# A minibinder at the strand edge of MazF

An arginine on an accessible strand of MazF, an mRNA interferase from Alphaproteobacteria, offers a partner several holds at once. Its backbone can pair with another strand, its long side chain provides a packing surface, and its charged tip can form a salt bridge. Here a 63-residue minibinder and its variants are compared at that site. All structures and effects on binding are predictions rather than measurements, and they may be mistaken.

Target sequence: MFEVGDVVRFHSTIAGKEKFHLCLGRTENEAIFAFLFLNSGSGFRGDCVLDDGQFPGLPKSPTGKSVVSFSLLVRVKEEKLPAFGATKVGAIDGHLAGELAAFAKEVRSLTRQQQAFVVSALESLFI

Starting binder: DKEIDRQLTELVEEFKRELPDGELEYNKNTGSLTVLLEEPTEKSLPFYKEFAKLFSKRYGNFF

Computed backbone of the complex, before any changes:
Amino acid sequence: MFEVGDVVRFHSTIAGKEKFHLCLGRTENEAIFAFLFLNSGSGFRGDCVLDDGQFPGLPKSPTGKSVVSFSLLVRVKEEKLPAFGATKVGAIDGHLAGELAAFAKEVRSLTRQQQAFVVSALESLFI
Amino acid sequence: DKEIDRQLTELVEEFKRELPDGELEYNKNTGSLTVLLEEPTEKSLPFYKEFAKLFSKRYGNFF
């Protein structure tokens, strides 16, 4: 289906439109995938702001920035991903995963359990 | 901003009462959101719309 580090485009019900997400893999409930929200603007604590072009498969951002939000964890049942039109558009490499993992270790927007999950997922791309 | 946080918290609590199989958590103290995405229904769609409106009002055009 999808792997950790995949950049996935799908309809986000809470946003009411198509959005890009960073796949963190399966949760402890293996029927559920977790994603971080990707955005073009920052204004929320836990946002990691990167220059445009660092994320594979993203369209050019109108702000010149690509944002990984560590404040929004999106969970999707695996069986529902086709219904949301989930399409892999790219995958991050180990270098970007390392930068994101370092950021994730310092965020205060996640519970300790959420932080451990996010960091472990990103670090899995080192191996 | 405190009134919007109260409204967001109340909306999440009402969501849980009306849609017990759904998952939506908002933590105003950390500014975090966790959501299990479901296909919208006539019952759930108004909650998602109102939540997105309030969240955008509180944090800017996040979505």

The arginine is the target's R75. The binder's second strand and the start of the following loop, L33 to L37, pair with the target's backbone at S71, L73 and R75. The binder's second helix and C-terminal tail add aromatic contacts nearby. This starting binder is the first running best.

## 1. E23D/V35L/L37I

Predicted binding is much weaker with E23D/V35L/L37I. In the starting binder, E23 forms a salt bridge with target R75, while V35 and L37 rest against target I14 and V74. These conservative mutations change reach and branching, which may spoil a close fit. The variant has no reliable bound structure, however, and the mutations cannot be judged separately.

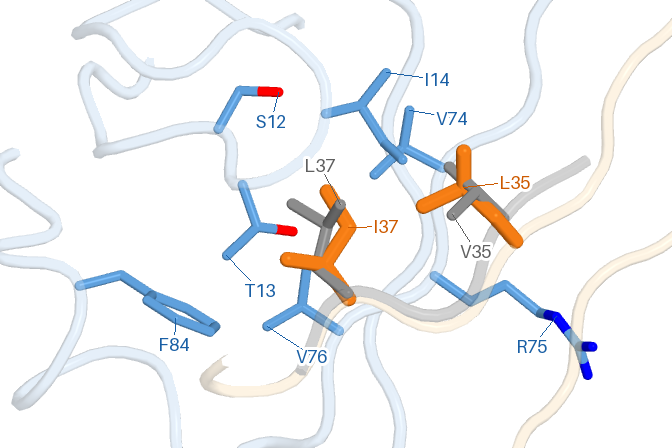
L37I and V35L near target I14, V74 and R75, with old side chains in gray, new ones in orange and target residues in blue. In every panel, a dashed line is a polar contact in that particular model; the discussion ignores those that don't recur across predictions.

## 2. L36D/L37W/A52L

The L36D/L37W/A52L design is predicted to bind far worse. Binder L36 originally lies across target I32, R75, V76 and K77, whereas A52, in the second helix, only grazes target I14. Aspartate removes nonpolar surface and tryptophan may be too bulky at position 37, although no dependable model of the complex confirms either idea.

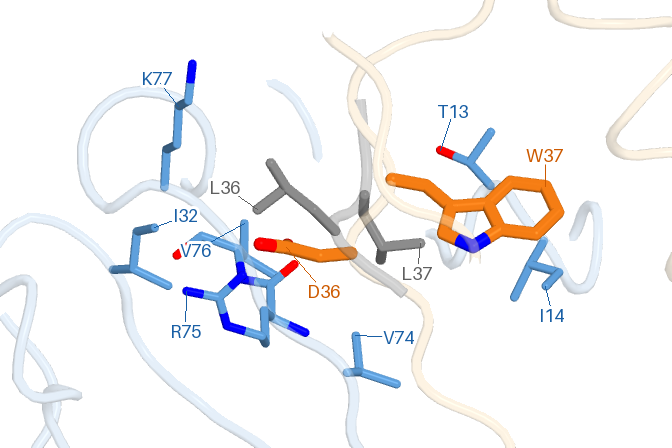
L37W and L36D, overlaid on the earlier pose, beside target I32, V74 and R75.

## 3. L36D/Y59I/F62V

L36D/Y59I/F62V reduces predicted binding. Besides the strand leucine, the binder gives up helix residue Y59, which meets target F44, and tail residue F62, which covers target F37, S69 and L72. Smaller side chains plausibly cover these surfaces less well, but the variant's placement is uncertain.

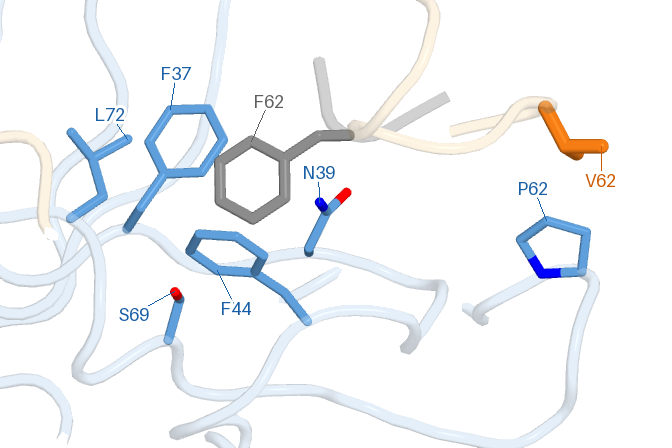
F62V, overlaid on the earlier pose, near target F37, S69 and L72.

## 4. T34R/L37M/F55Q

With T34R/L37M/F55Q, predicted binding is weaker. Binder T34 hydrogen-bonds from the strand to target Q114, and a long, charged arginine may not preserve that bond. Binder F55 has no consistent target contact, so any effect there might act through its helix. The new contacts are unresolved, leaving the cause open.

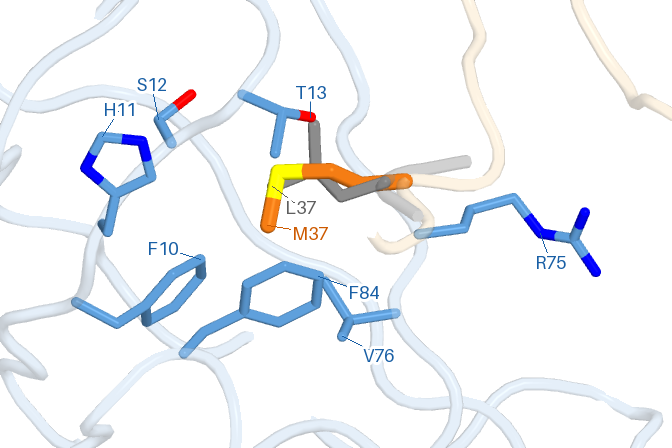
L37M among target F10, S12, T13 and F84.

## 5. L37P

L37P alone sharply reduces predicted binding. Binder L37 nestles among target F10, I14, V74, V76 and F84, and its backbone hydrogen-bonds to that of target R75. Proline has no amide hydrogen and restricts the backbone, so it probably disrupts the end of the strand pairing. No convincing bound arrangement emerges.

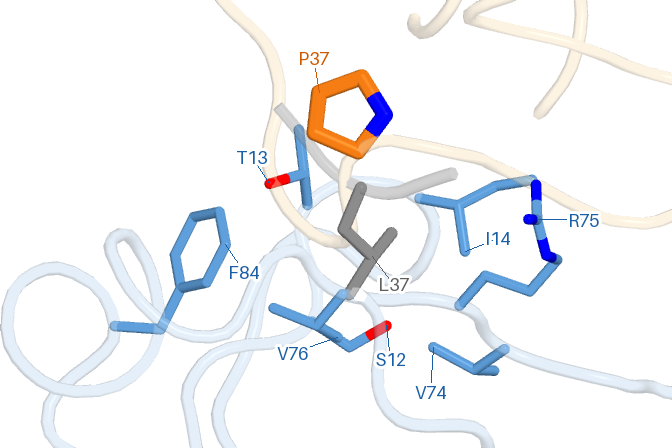
L37P, superposed on the earlier pose, beside target V74, R75 and V76.

## 6. S32Y/Y48N/Y59M

The binder carrying S32Y/Y48N/Y59M is predicted to bind much worse. Its original S32 hydrogen-bonds to the backbone of target S109, and its helix tyrosines Y48 and Y59 lean on target T13 and F44, respectively. Crowding at the strand or lost packing along the helix could be responsible, but the variant cannot be placed well enough to tell.

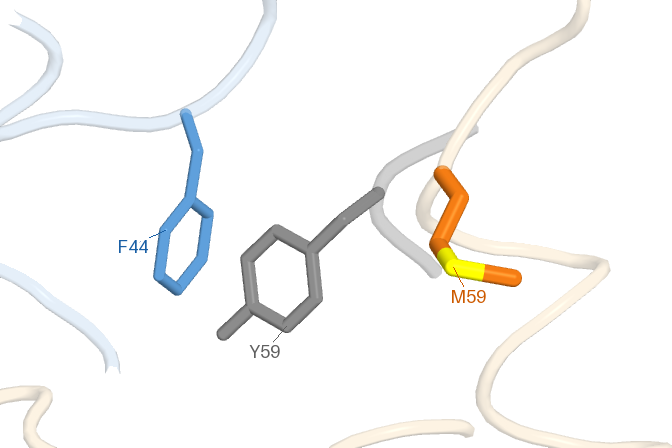
Y59M, superposed on the earlier pose, next to target F44.

## 7. L36F/F51Y/Y59F

Predicted binding is greatly reduced by L36F/F51Y/Y59F. On the binder, a rigid ring replaces the strand leucine, the ring touching target I14 gains a hydroxyl, and the ring touching target F44 loses one. Keeping these positions large and mostly nonpolar is apparently not enough, though there are no trustworthy new contacts to show why.

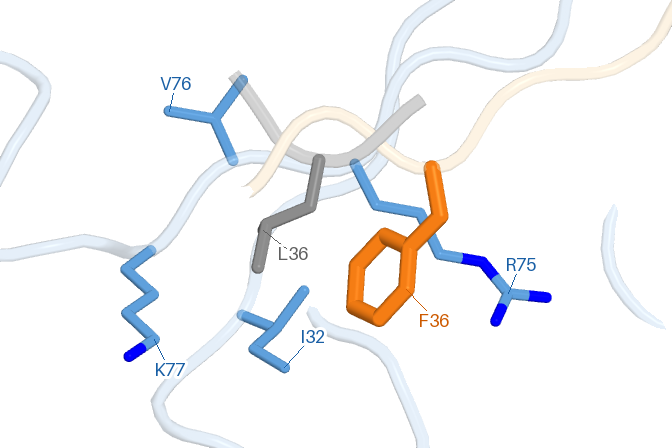
L36F beside target I32, R75, V76 and K77.

## 8. S32E/L36E/F63W

S32E/L36E/F63W gives far weaker predicted binding. The binder's terminal F63 originally sits against target I14, A15 and F37, where tryptophan may fit poorly. Glutamate at position 36 might seem suited to target R75 and K77, but the leucine it replaces probably uses their hydrocarbon stems. With the bound geometry uncertain, both readings remain inferences.

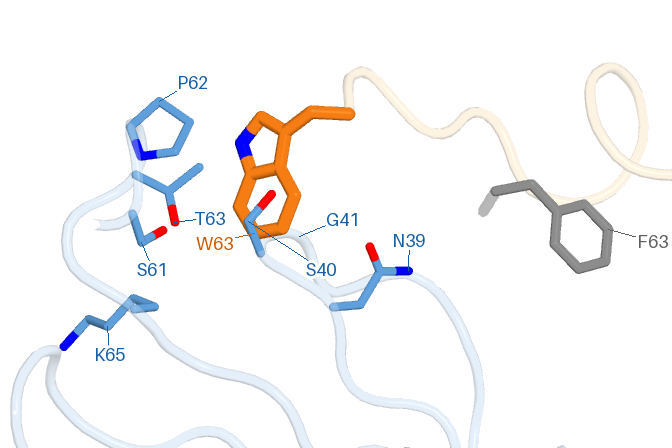
F63W, laid onto the earlier pose, near target N39, S40 and G41.

## 9. L36F/E39N/F63Q

The L36F/E39N/F63Q design is expected to bind much worse. Binder E39, in the loop after the strand, forms a salt bridge with target K80 and touches target A83 and F84. Asparagine cannot supply that charge, and glutamine removes the terminal ring. Either could matter, as could the ring added at position 36, since no clear complex is modelled.

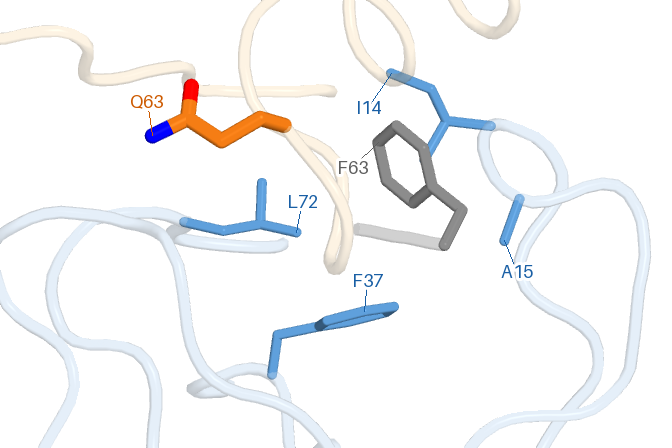
F63Q, laid onto the earlier pose, with target I14, A15, F37 and L72.

## 10. L36W/L37M/F63Y

For L36W/L37M/F63Y, predicted binding is far weaker. Tryptophan adds bulk where binder L36 lies over the target strand, and tyrosine adds a hydroxyl to a ring with nonpolar neighbours. The new contacts cannot be established. Every replacement of L36 so far accompanies a loss, although none has been tested alone.

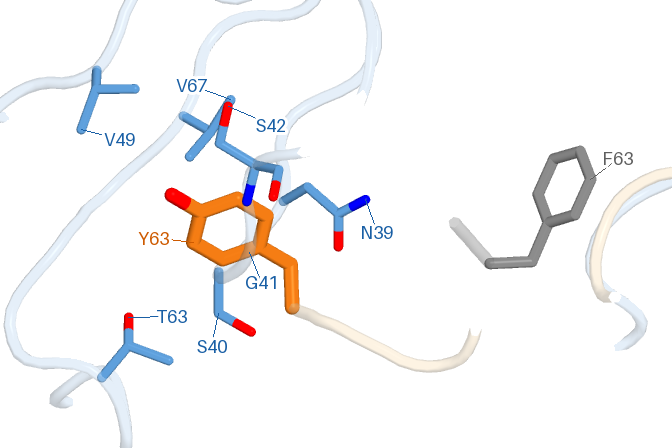
F63Y, overlaid on the earlier pose, near target N39, S40, G41 and S42.

## 11. E38D

E38D leaves predicted binding essentially unchanged. This binder loop residue keeps its backbone hydrogen bond to target T13, while its salt bridge moves from target K77 to K80. Nearby, binder L37 loses touch with target F10, and binder E39 with target F84. One lysine seems to serve about as well as the other, and the mutation is not carried forward.

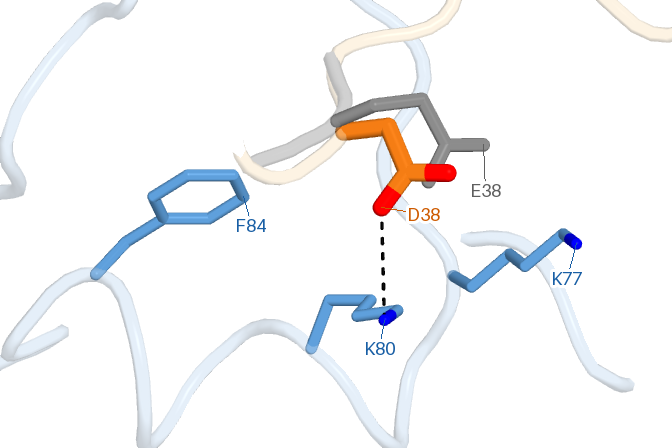
E38D with target K77, K80 and F84.

## 12. E38K/P40V/F63V

The combination E38K/P40V/F63V is predicted to bind worse. It puts a positive charge where the binder paired with target K77, replaces the proline resting on target T13, and shrinks the terminal side chain. Repulsion, a looser loop and lost packing are all plausible, and no reliable structure distinguishes them.

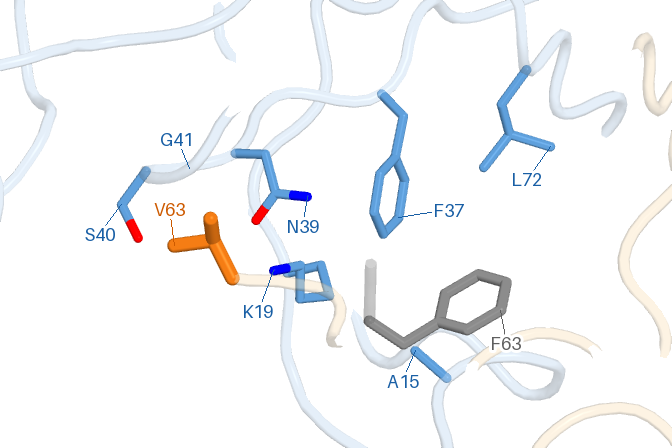
F63V, superposed on the earlier pose, near target A15, F37 and L72.

## 13. L37M

Predicted binding is about the same with L37M alone. Methionine retains the backbone bond to target R75 and the packing against target V74 and F84, but trades target F10, I14 and V76 for S12 and T13. This tolerance suggests that the losses in designs 4 and 10 involve their other mutations. The starting binder remains the running best.

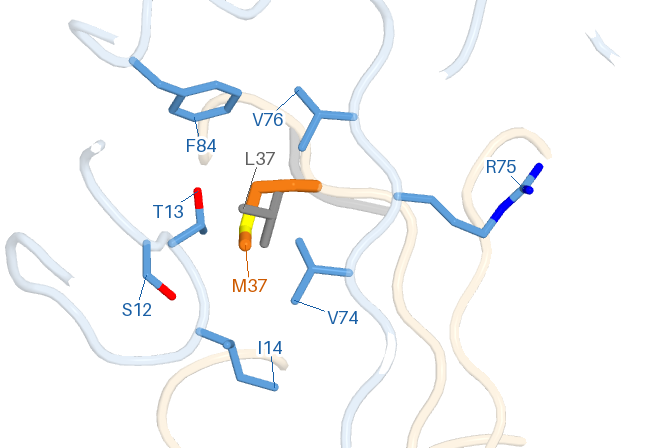
L37M beside target S12, T13, V74 and F84.

## 14. L37Q

L37Q improves predicted binding. Like methionine, glutamine lies against target S12, T13 and F84 and preserves the backbone bond to target R75. Its side-chain amide also hydrogen-bonds to the backbone of target H11 and T13, which neither leucine nor methionine does. Satisfying these polar groups at the rim of a nonpolar patch probably explains the gain.

Elsewhere, binder F55 reaches target I14, and binder L36 loses contact with target V76. This design becomes the running best.

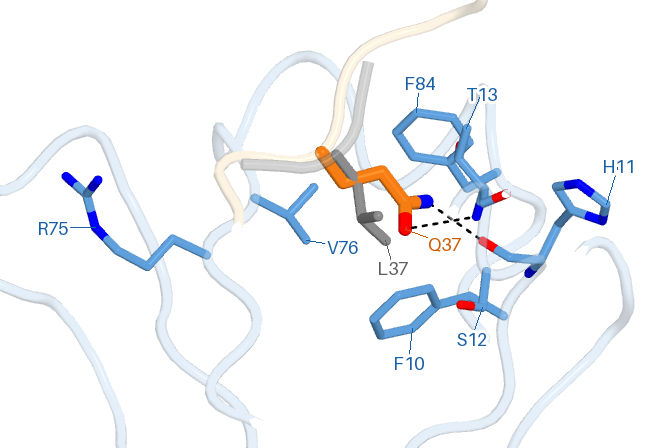
L37Q with target H11, S12, T13 and F84.

## 15. T30I/Y59R/N61S

Adding T30I/Y59R/N61S makes predicted binding stronger. In the loop before the binder's pairing strand, I30 keeps threonine's backbone bond to target R45 and extends its packing from target S109 to L110 and T111, as suits a larger nonpolar group. Binder Y59, which touches target L72 in the running best, gives way to an arginine that lies against target F44 and bonds with it backbone to backbone. Binder position 61 exchanges hydrogen bonds to target A15 and K17 for contact with G41 and S42.

Other contacts shift too: binder F63 gains target I14, while binder V35 and F55 lose it. No single mutation can be credited, and all three join Q37 in the running best.

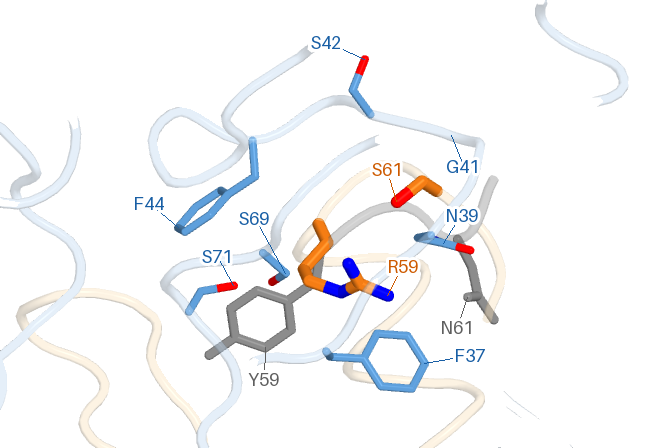
Y59R and N61S near target G41, S42 and F44, with the old binder laid onto the new pose.

## 16. L33A/F55Y/R59Y

The L33A/F55Y/R59Y design is predicted to bind better. Binder A33 maintains the backbone pairing with target S71 and L73 and still touches target L72, so those contacts do not require leucine. Binder Y55 stays against target L72 and adds a hydrogen bond to target S71. The restored Y59 keeps the packing against target F44 but loses the backbone bond.

The smaller alanine may leave room for the new hydroxyl at position 55, although the mutations are not tested apart. All three are carried into the running best.

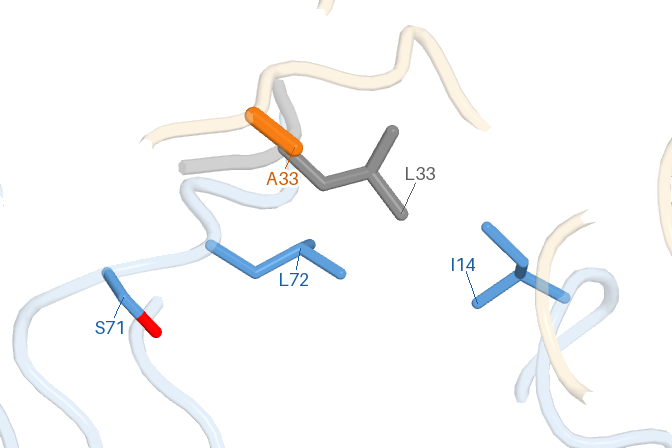
L33A beside target I14, S71 and L72.

## 17. A33F/F62S/F63Y

A33F/F62S/F63Y makes predicted binding much weaker. Binder F33 preserves the strand pairing, but the tail rearranges. Binder position 62 leaves target G41 and S42 for a backbone bond to S40. Binder Y63 abandons target A15, K17, F37 and L72 for a patch that includes F20, L38 and L58, with a hydrogen bond to target S66.

The bonds from binder Y55 to target S71 and from binder I30 to target R45 also disappear. Bulk at position 33 may displace Y55, and the tail's new contacts apparently fail to compensate. The running best is retained.

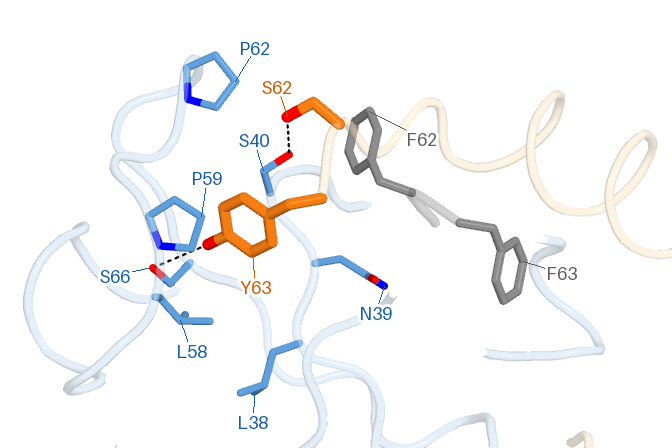
F63Y and F62S near target L38, S40 and S66, with the old binder laid onto the new pose.

## What the predictions favor

Design 16 is the best overall and is predicted to bind far better than the starting binder, from which it differs by T30I/L33A/Q37/F55Y/N61S, with Q37 supplied by L37Q.

Final binder: DKEIDRQLTELVEEFKRELPDGELEYNKNIGSATVLQEEPTEKSLPFYKEFAKLYSKRYGSFF

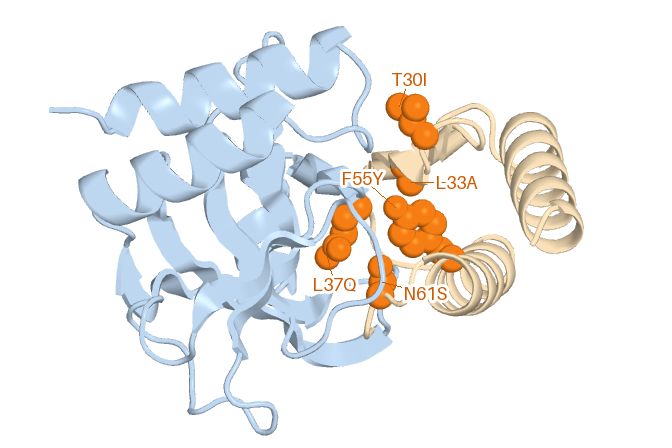
The final complex, with the target in pale blue, the binder in pale orange and the side chains that differ from the start as orange spheres.

The predictions favor a binder whose backbone at positions 33, 35 and 37 pairs with target S71, L73 and R75. Alanine suffices at 33, with valine at 35 and leucine at 36 covering the target strand. The clearest preference is for glutamine at 37, which reaches the backbone of target H11 and T13 and is the only improvement isolated to one mutation.

Around this core, the evidence comes mostly from combined mutations. It favors isoleucine at 30, tyrosine at 55 to bond with target S71, aromatic rings at 48 and 51, and phenylalanines at 62 and 63. Tyrosine and arginine at 59 can both meet target F44. Binder E23 and E39 complement target R75 and K80, and either acidic residue serves at 38.

The predictions argue most directly against proline at 37. Less certainly, they disfavor acidic or aromatic residues at 36, a bulky ring at 33, a positive charge at 38 and replacement of the tail phenylalanines.